# A minibinder on the helical face of an IrrE N-terminal-like domain

The surface this binder covers is mostly helical, a stretch of leucine, isoleucine, valine and methionine side chains bordered by polar residues and a loop bearing a tyrosine. It belongs to an IrrE N-terminal-like domain-containing protein, of which the sequence here may be a single domain.

Target sequence: MKINVCGVNYEVLQLDEVDNDPSCLGLCVYEKSLIQIKKGISIERKKQTLIHELLHAMLYEAGYYEHDENQVDNLSVVLNQVISQNDIKATLKEIE

Starting minibinder, 63 residues: RGDKDITPDPASVGLTERELSALVEFFFDWIKRNFPDFHRQYGDRDIRRILRNLIIAALALLQ

Predicted complex (target, then binder):
Amino acid sequence: MKINVCGVNYEVLQLDEVDNDPSCLGLCVYEKSLIQIKKGISIERKKQTLIHELLHAMLYEAGYYEHDENQVDNLSVVLNQVISQNDIKATLKEIE
Amino acid sequence: RGDKDITPDPASVGLTERELSALVEFFFDWIKRNFPDFHRQYGDRDIRRILRNLIIAALALLQ
């Protein structure tokens, strides 16, 4: 699966083990334009992890090379909750 | 170069530009209130561009 990030195509791969660390759920490898997600986790955990790594990729491609993991995690969690738990298109039509 | 102005098309996830802008401003305001260090670190224009791309990518993943 490929995702375009600011004109760069990132490839998303699922692996049995990420970063040689069984506790690691995801990794963004900027120099290879690659996002790695742990294969054996729930679909909901995969979605959350992917949004987290995408935020890292977007910050990097915008020219920011240092990222606070807590800030990235908190924003990605809130964004995932709002988008996944609400009918965004129906809600946006109601407030127009 | 102006290539960083290339943005994903909100129509690809069923949104108008107005709808996408409303979502971007919602999350931007939320960041400003709840993560002022993030807001100061990355600048308003870049945060809005990141939010635009992330929202479109997240909606595409949910389809």

None of these binders has been made or assayed, so the structures and outcomes are all computed.

In the starting model, binder helix 1 lies along target V78, L79, V82, I88 and L92. Helix 2 and the loop after it reach target Y64, E66 and Q71, while helix 3 runs from target Y64 across M58 and I51 to I83 and K47. Each step modifies the running best, initially the starting design, and all substitutions are in the binder.

## Step 1: F38V

Carrying F38V, the design is predicted to be a weaker binder than the running best. Binder F38, in helix 2, rests against target L59, Q71 and L75, whereas the valine variant cannot be placed reliably. A short, branched side chain probably cannot span that patch, and phenylalanine stays.

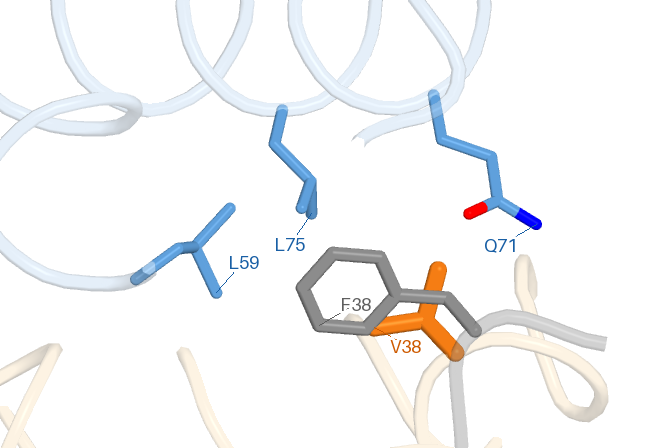
F38V beside target L59, Q71 and L75, with the old side chain gray, the new one orange and the target's residues blue. In every panel, a dashed line is a polar contact in that particular model; a bond that most other predictions lack is treated as absent in the text.

## Step 2: I50Y

The complex between the target and the I50Y variant is modelled as far less tight than that of the running best. Binder I50, in helix 3, sits on target M58 and L59. With tyrosine, no dependable binding mode emerges, plausibly because a long ring with a polar tip fits badly where a compact aliphatic group sat. Isoleucine is retained.

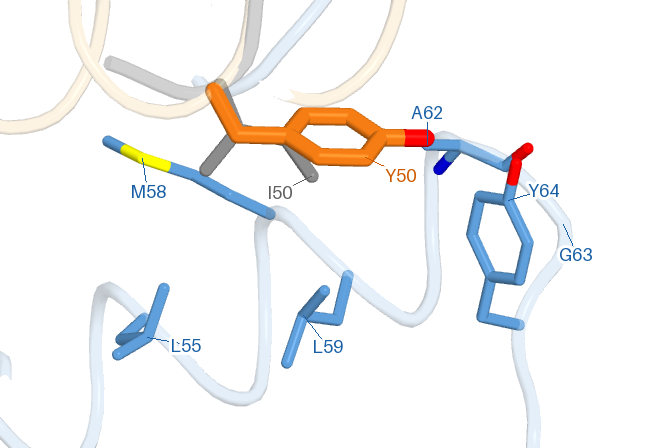
I50Y laid onto the earlier design's pose, near target L55, M58, L59 and Y64.

## Step 3: L59A

Per the model, L59A probably lowers affinity for the target. Binder L59 leans from helix 3 onto target I83, and the alanine variant's position is uncertain. A methyl group would likely leave that hydrophobic side chain less well covered. The leucine remains.

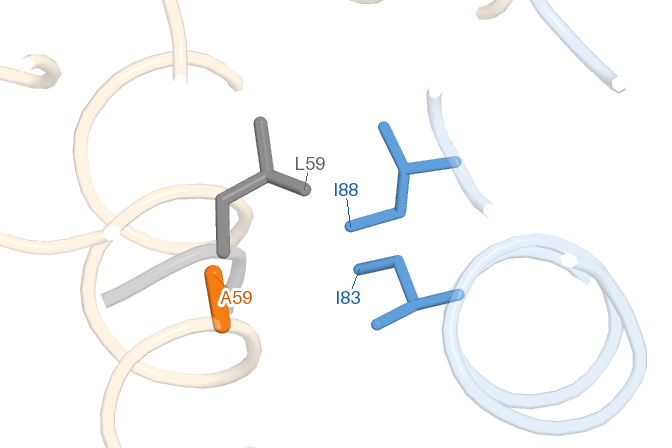
L59A with target I83 and I88.

## Step 4: Y42K

Against the target, the Y42K variant is predicted to perform worse than the running best. Binder Y42, in the loop after helix 2, lies against target L59 and Y64 and hydrogen-bonds to the backbone of target E66. The lysine variant has no trustworthy placement and is dropped. A flexible, charged chain is presumably a poor substitute for the ring's broad packing face.

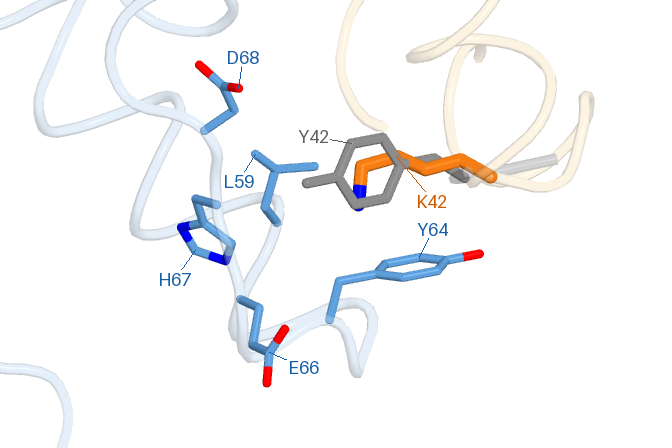
Y42K superposed on the earlier design's pose, near target L59, Y64 and E66.

## Step 5: E19M

With E19M, the binder is expected to be about as strong as the running best. Binder E19, in helix 1, touches target L92; methionine keeps that contact and extends to target K93 and E96. Brushing flexible, charged side chains at the rim seems to add little, and glutamate stays.

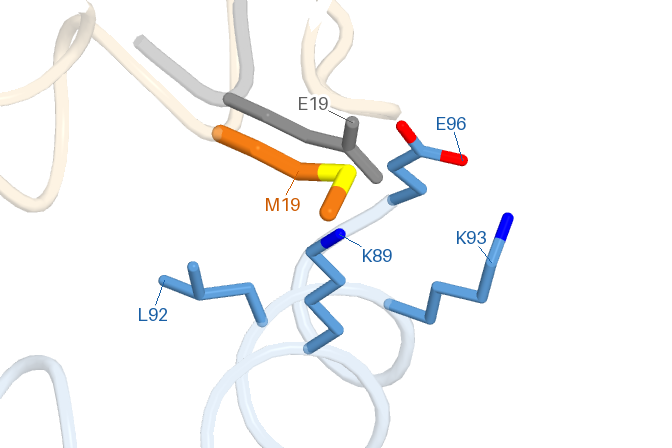
E19M with target K89, L92, K93 and E96.

## Step 6: E19N and D37Y

The variant with E19N and D37Y is computed to bind much less tightly than the running best. Beforehand, binder E19 rests on target L92, and binder D37, in helix 2, only grazes target Q71. Afterwards the model cannot settle on an arrangement. Such modest contacts do not explain so large a loss, and neither substitution can be blamed alone. Both are dropped.

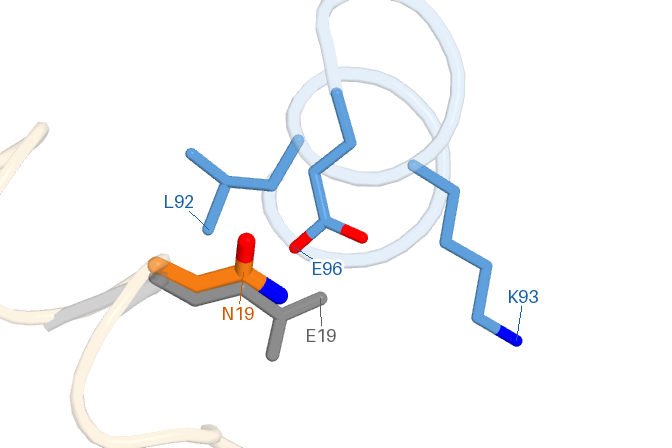
E19N laid onto the earlier design's pose, beside target L92, K93 and E96.

## Step 7: L54A

In the model, L54A sharply lowers affinity for the target. Binder L54 projects from helix 3 into the middle of the hydrophobic surface, among target I51, L54, L55, M58 and L79. The alanine variant docks unconvincingly, probably because the truncation leaves a cavity at the centre of the interface. Leucine is kept.

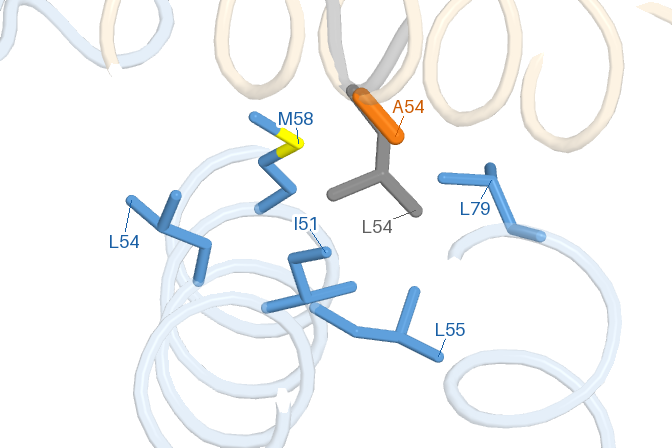
L54A overlaid on the earlier design's pose, among target I51, L54, L55, M58 and L79.

## Step 8: W30M and F38Q

The variant combining W30M and F38Q is predicted to fare far worse against the target than the running best. Binder W30, in helix 1, covers target V78, and binder F38 covers target L59, Q71 and L75. Without the two rings, no reliable complex is found, and neither substitution is kept. Lost packing at binder position 38 would agree with step 1, but the tryptophan's share cannot be separated.

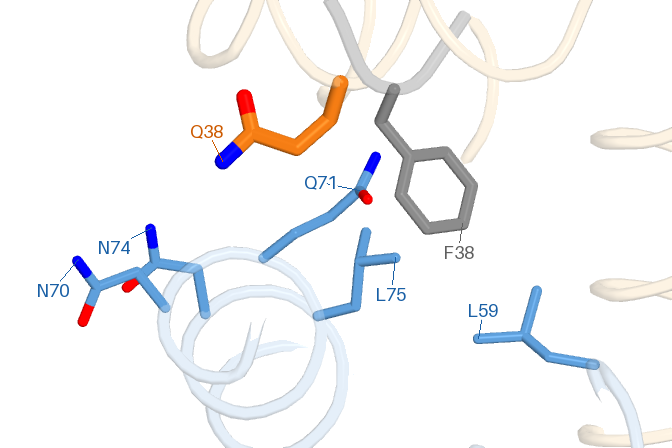
F38Q with target L59, Q71, N74 and L75.

## Step 9: A22I

Carrying A22I, the design is predicted to be a stronger binder than the running best. Binder A22, in helix 1, hardly reaches target L92, while isoleucine packs against it, probably extending the hydrophobic cover that binder L23 provides.

Helix 3 adjusts too: binder L59 picks up target I88 and binder L62 picks up target N80, while binder L54 loses touch with the target's own L54. The A22I variant becomes the running best.

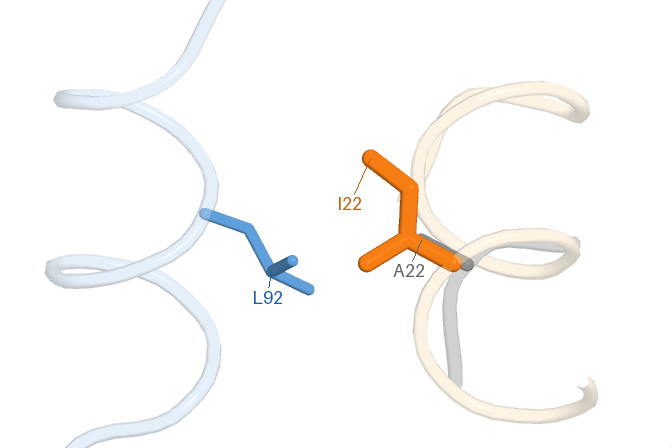
A22I beside target L92.

## Step 10: Q41K

The complex with the Q41K variant is modelled as about as tight as that of the running best. In the A22I background, binder Q41 in helix 2 only skims target Y64, E66 and Q71. Lysine donates a hydrogen bond to the backbone of target E66, but this may do little more than replace a bond to water. Glutamine stays.

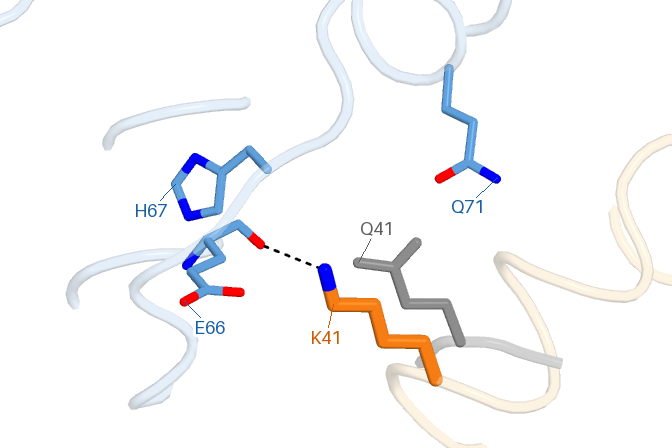
Q41K with target E66, H67 and Q71.

## Step 11: D37N and L62P

Per the model, D37N and L62P together probably leave affinity about where it is. Binder position 37 grazes target Q71 either way. Binder L62, at the end of helix 3, contacts target K47, I51, N80, I83 and S84, whereas proline merely brushes target K47.

Binder L59 also loses target I88, but binder E19 gains a salt bridge to target K93, and binder F27 adds target V78 and I83. These gains may offset the losses, or the terminal leucine may contribute little. The pair is not carried forward.

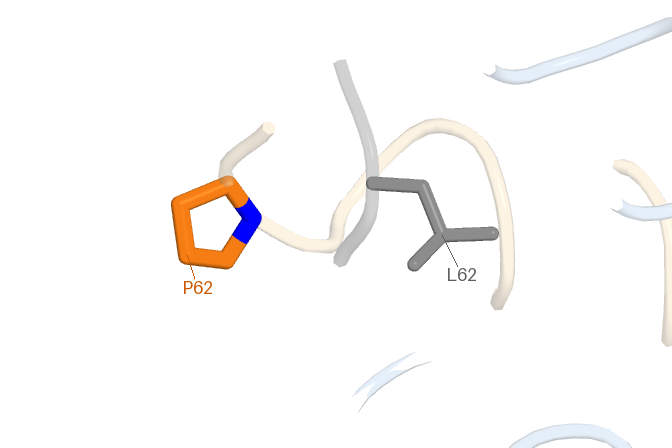
L62P with the old binder laid onto the new pose and no target residue near enough to draw.

## Step 12: F27Q

Against the target, the F27Q variant is expected to do worse than the running best. Binder F27, in helix 1, presses on target L79 and V82, and with glutamine the binding geometry is unresolved. An amide would find no hydrogen-bond partner on those side chains, a likely reason for the loss. Phenylalanine remains.

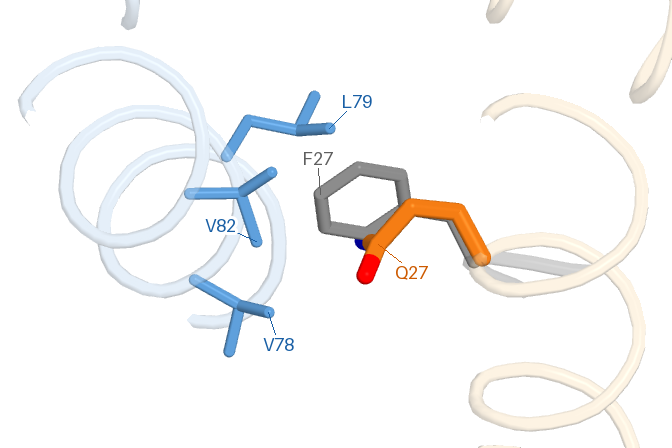
F27Q with target V78, L79 and V82.

## Step 13: A11E

With A11E, the predicted binding is essentially that of the running best. Binder position 11 lies in the loop before helix 1, where neither residue makes a lasting contact with the target. Binder F35 gains a contact with target L75, to no evident benefit. The new charge probably faces solvent, and alanine is retained.

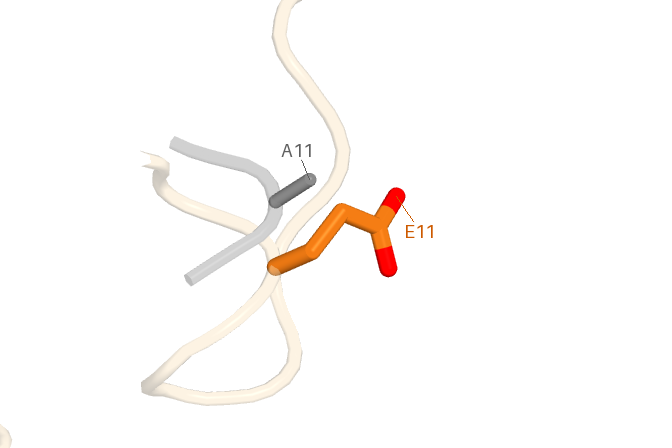
A11E, with no target residue close enough to show.

## Step 14: F35M

The F35M variant is computed to form a far tighter complex than the running best. Binder F35, in the loop between helices 1 and 2, rests on target N74. Methionine keeps that contact and also reaches target Q71 and L75, while binder F26 comes onto target V82.

A flexible, unbranched side chain apparently follows this helical surface better than a rigid ring. The running best now carries A22I and F35M.

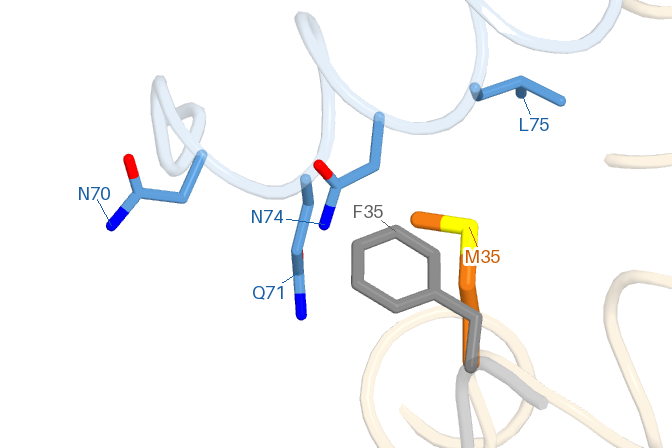
F35M with target N70, Q71, N74 and L75.

## Step 15: A58I and L62N

According to the model, A58I with L62N probably boosts affinity for the target. In helix 3, binder A58 scarcely reaches target I51, L79 and I83, and isoleucine packs against them all. At binder position 62, asparagine trades the leucine's packing for hydrogen bonds to target K47 and S84.

Elsewhere, binder F27 gains target I83, binder F26 loses target V82, and binder Q41 bonds to the backbone of target E66. A backbone hydrogen bond to target Y64 passes from binder Y42 to G43. Filling a hydrophobic gap and matching a polar edge could both help, but neither effect is isolated. Both substitutions join the running best.

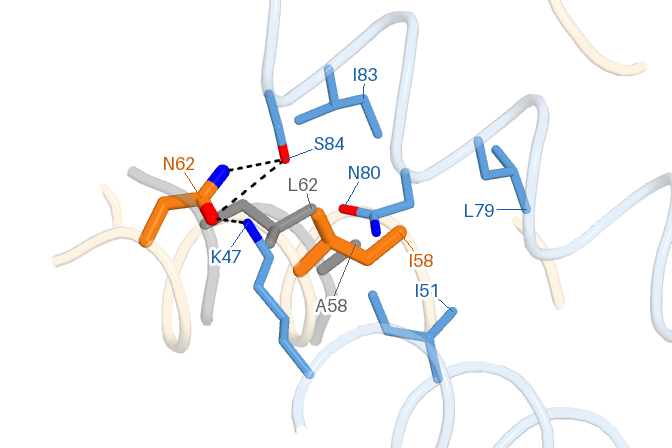
A58I and L62N with target K47, I51, L79, I83 and S84.

## Step 16: D37A

Against the target, the D37A variant is predicted to perform on par with the running best. Alanine, like aspartate, makes only glancing contact with target Q71, and binder E19 adds a contact with target K93. The carboxylate at binder position 37 seems dispensable, but removing it brings no clear gain, so it stays.

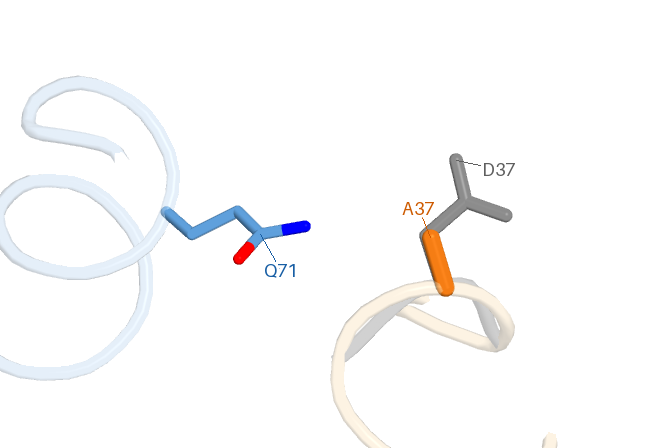
D37A beside target Q71.

## Step 17: L54V

Carrying L54V, the design is modelled as a far weaker binder than the running best. Valine touches target L55, M58 and L79, just as leucine does, so its partners alone do not explain the drop. Binder L51 loses target L79, binder F27 gains target V78, and the backbone bond to target Y64 returns from binder G43 to Y42.

Valine is shorter and less favorable in a helix, and like alanine it may underfill the site. Leucine remains.

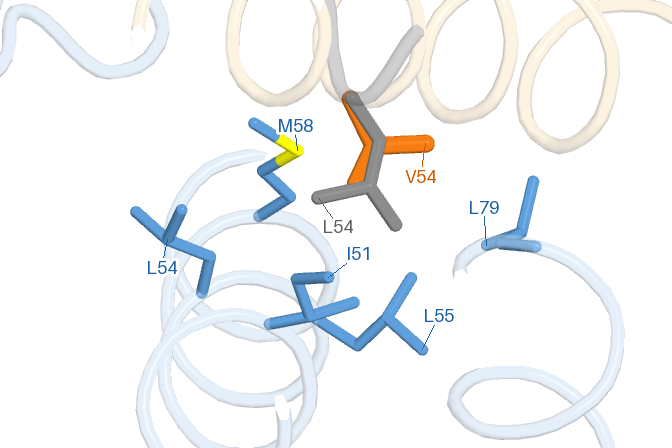
L54V among target I51, L54, L55, M58 and L79.

## Step 18: Y42E and L54F

The complex with the variant bearing Y42E and L54F is predicted to be far less tight than that of the running best. Binder E42 touches target Y64 and bonds to it through the binder backbone, but lacks the tyrosine's contact with target L59 and its bond to target E66. Binder F54 keeps the leucine's partners and adds target I51 and L54.

Binder F27 gains target V78 and binder W30 gains target N74 and L75, but binder F38 leaves target Q71 and L75, and binder Q41 loses its bond to target E66. The missing tyrosine, crowding by phenylalanine, or both may loosen helix 2. Neither substitution is kept.

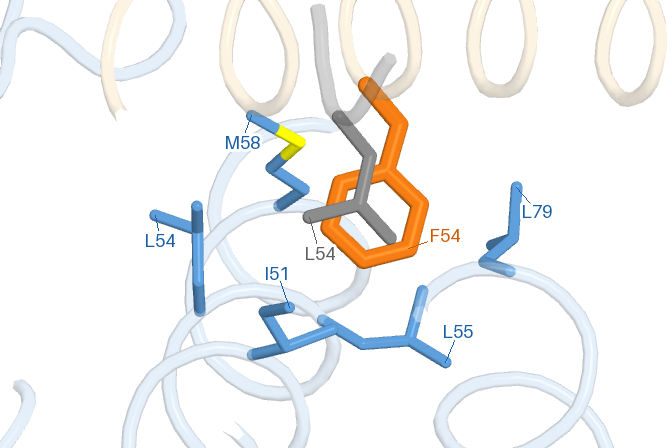
L54F among target I51, L54, L55, M58 and L79.

## The resulting design and what the target wants

The best design overall carries A22I, F35M, A58I and L62N. It is predicted to bind far better than the start, and its interface is modelled with confidence.

Final sequence: RGDKDITPDPASVGLTERELSILVEFFFDWIKRNMPDFHRQYGDRDIRRILRNLIIAILALNQ

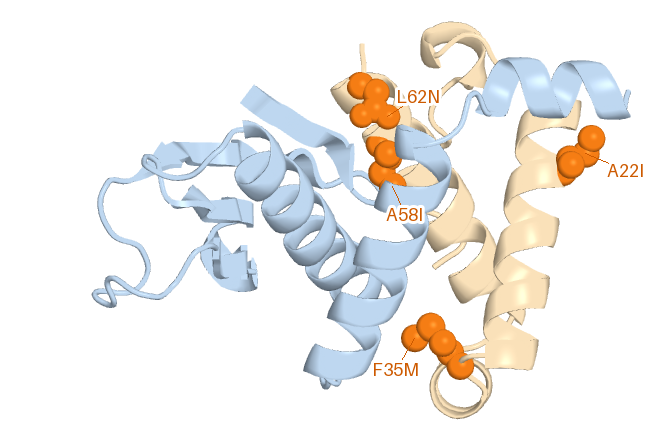
The whole final complex, with the target pale blue, the binder pale orange and the side chains from A22I, F35M, A58I and L62N as orange spheres.

The predictions favor well-fitted aliphatic side chains along binder helix 3: isoleucine at 50 over target M58 and L59, leucine at 54 against target L55, M58 and L79, and leucine at 59 on target I83. Isoleucine at binder position 58 and a hydrogen-bonding asparagine at 62 are favored as a pair.

Around that core, they favor aromatic rings, with binder F27 on target L79 and V82, binder F38 on target Q71 and L75, and binder Y42 against the loop holding target Y64 and E66. Binder position 35 does much better with flexible methionine than with phenylalanine, and position 22 benefits from a hydrophobic side chain long enough to reach target L92.

At the periphery, A11E, E19M, D37A and Q41K make little predicted difference, although E19N with D37Y is costly. The main things the predictions disfavor are shortening the binder leucines at 54 and 59, putting a bulky tyrosine at 50, and exchanging the rings at 27, 38 and 42 for small, polar or charged side chains.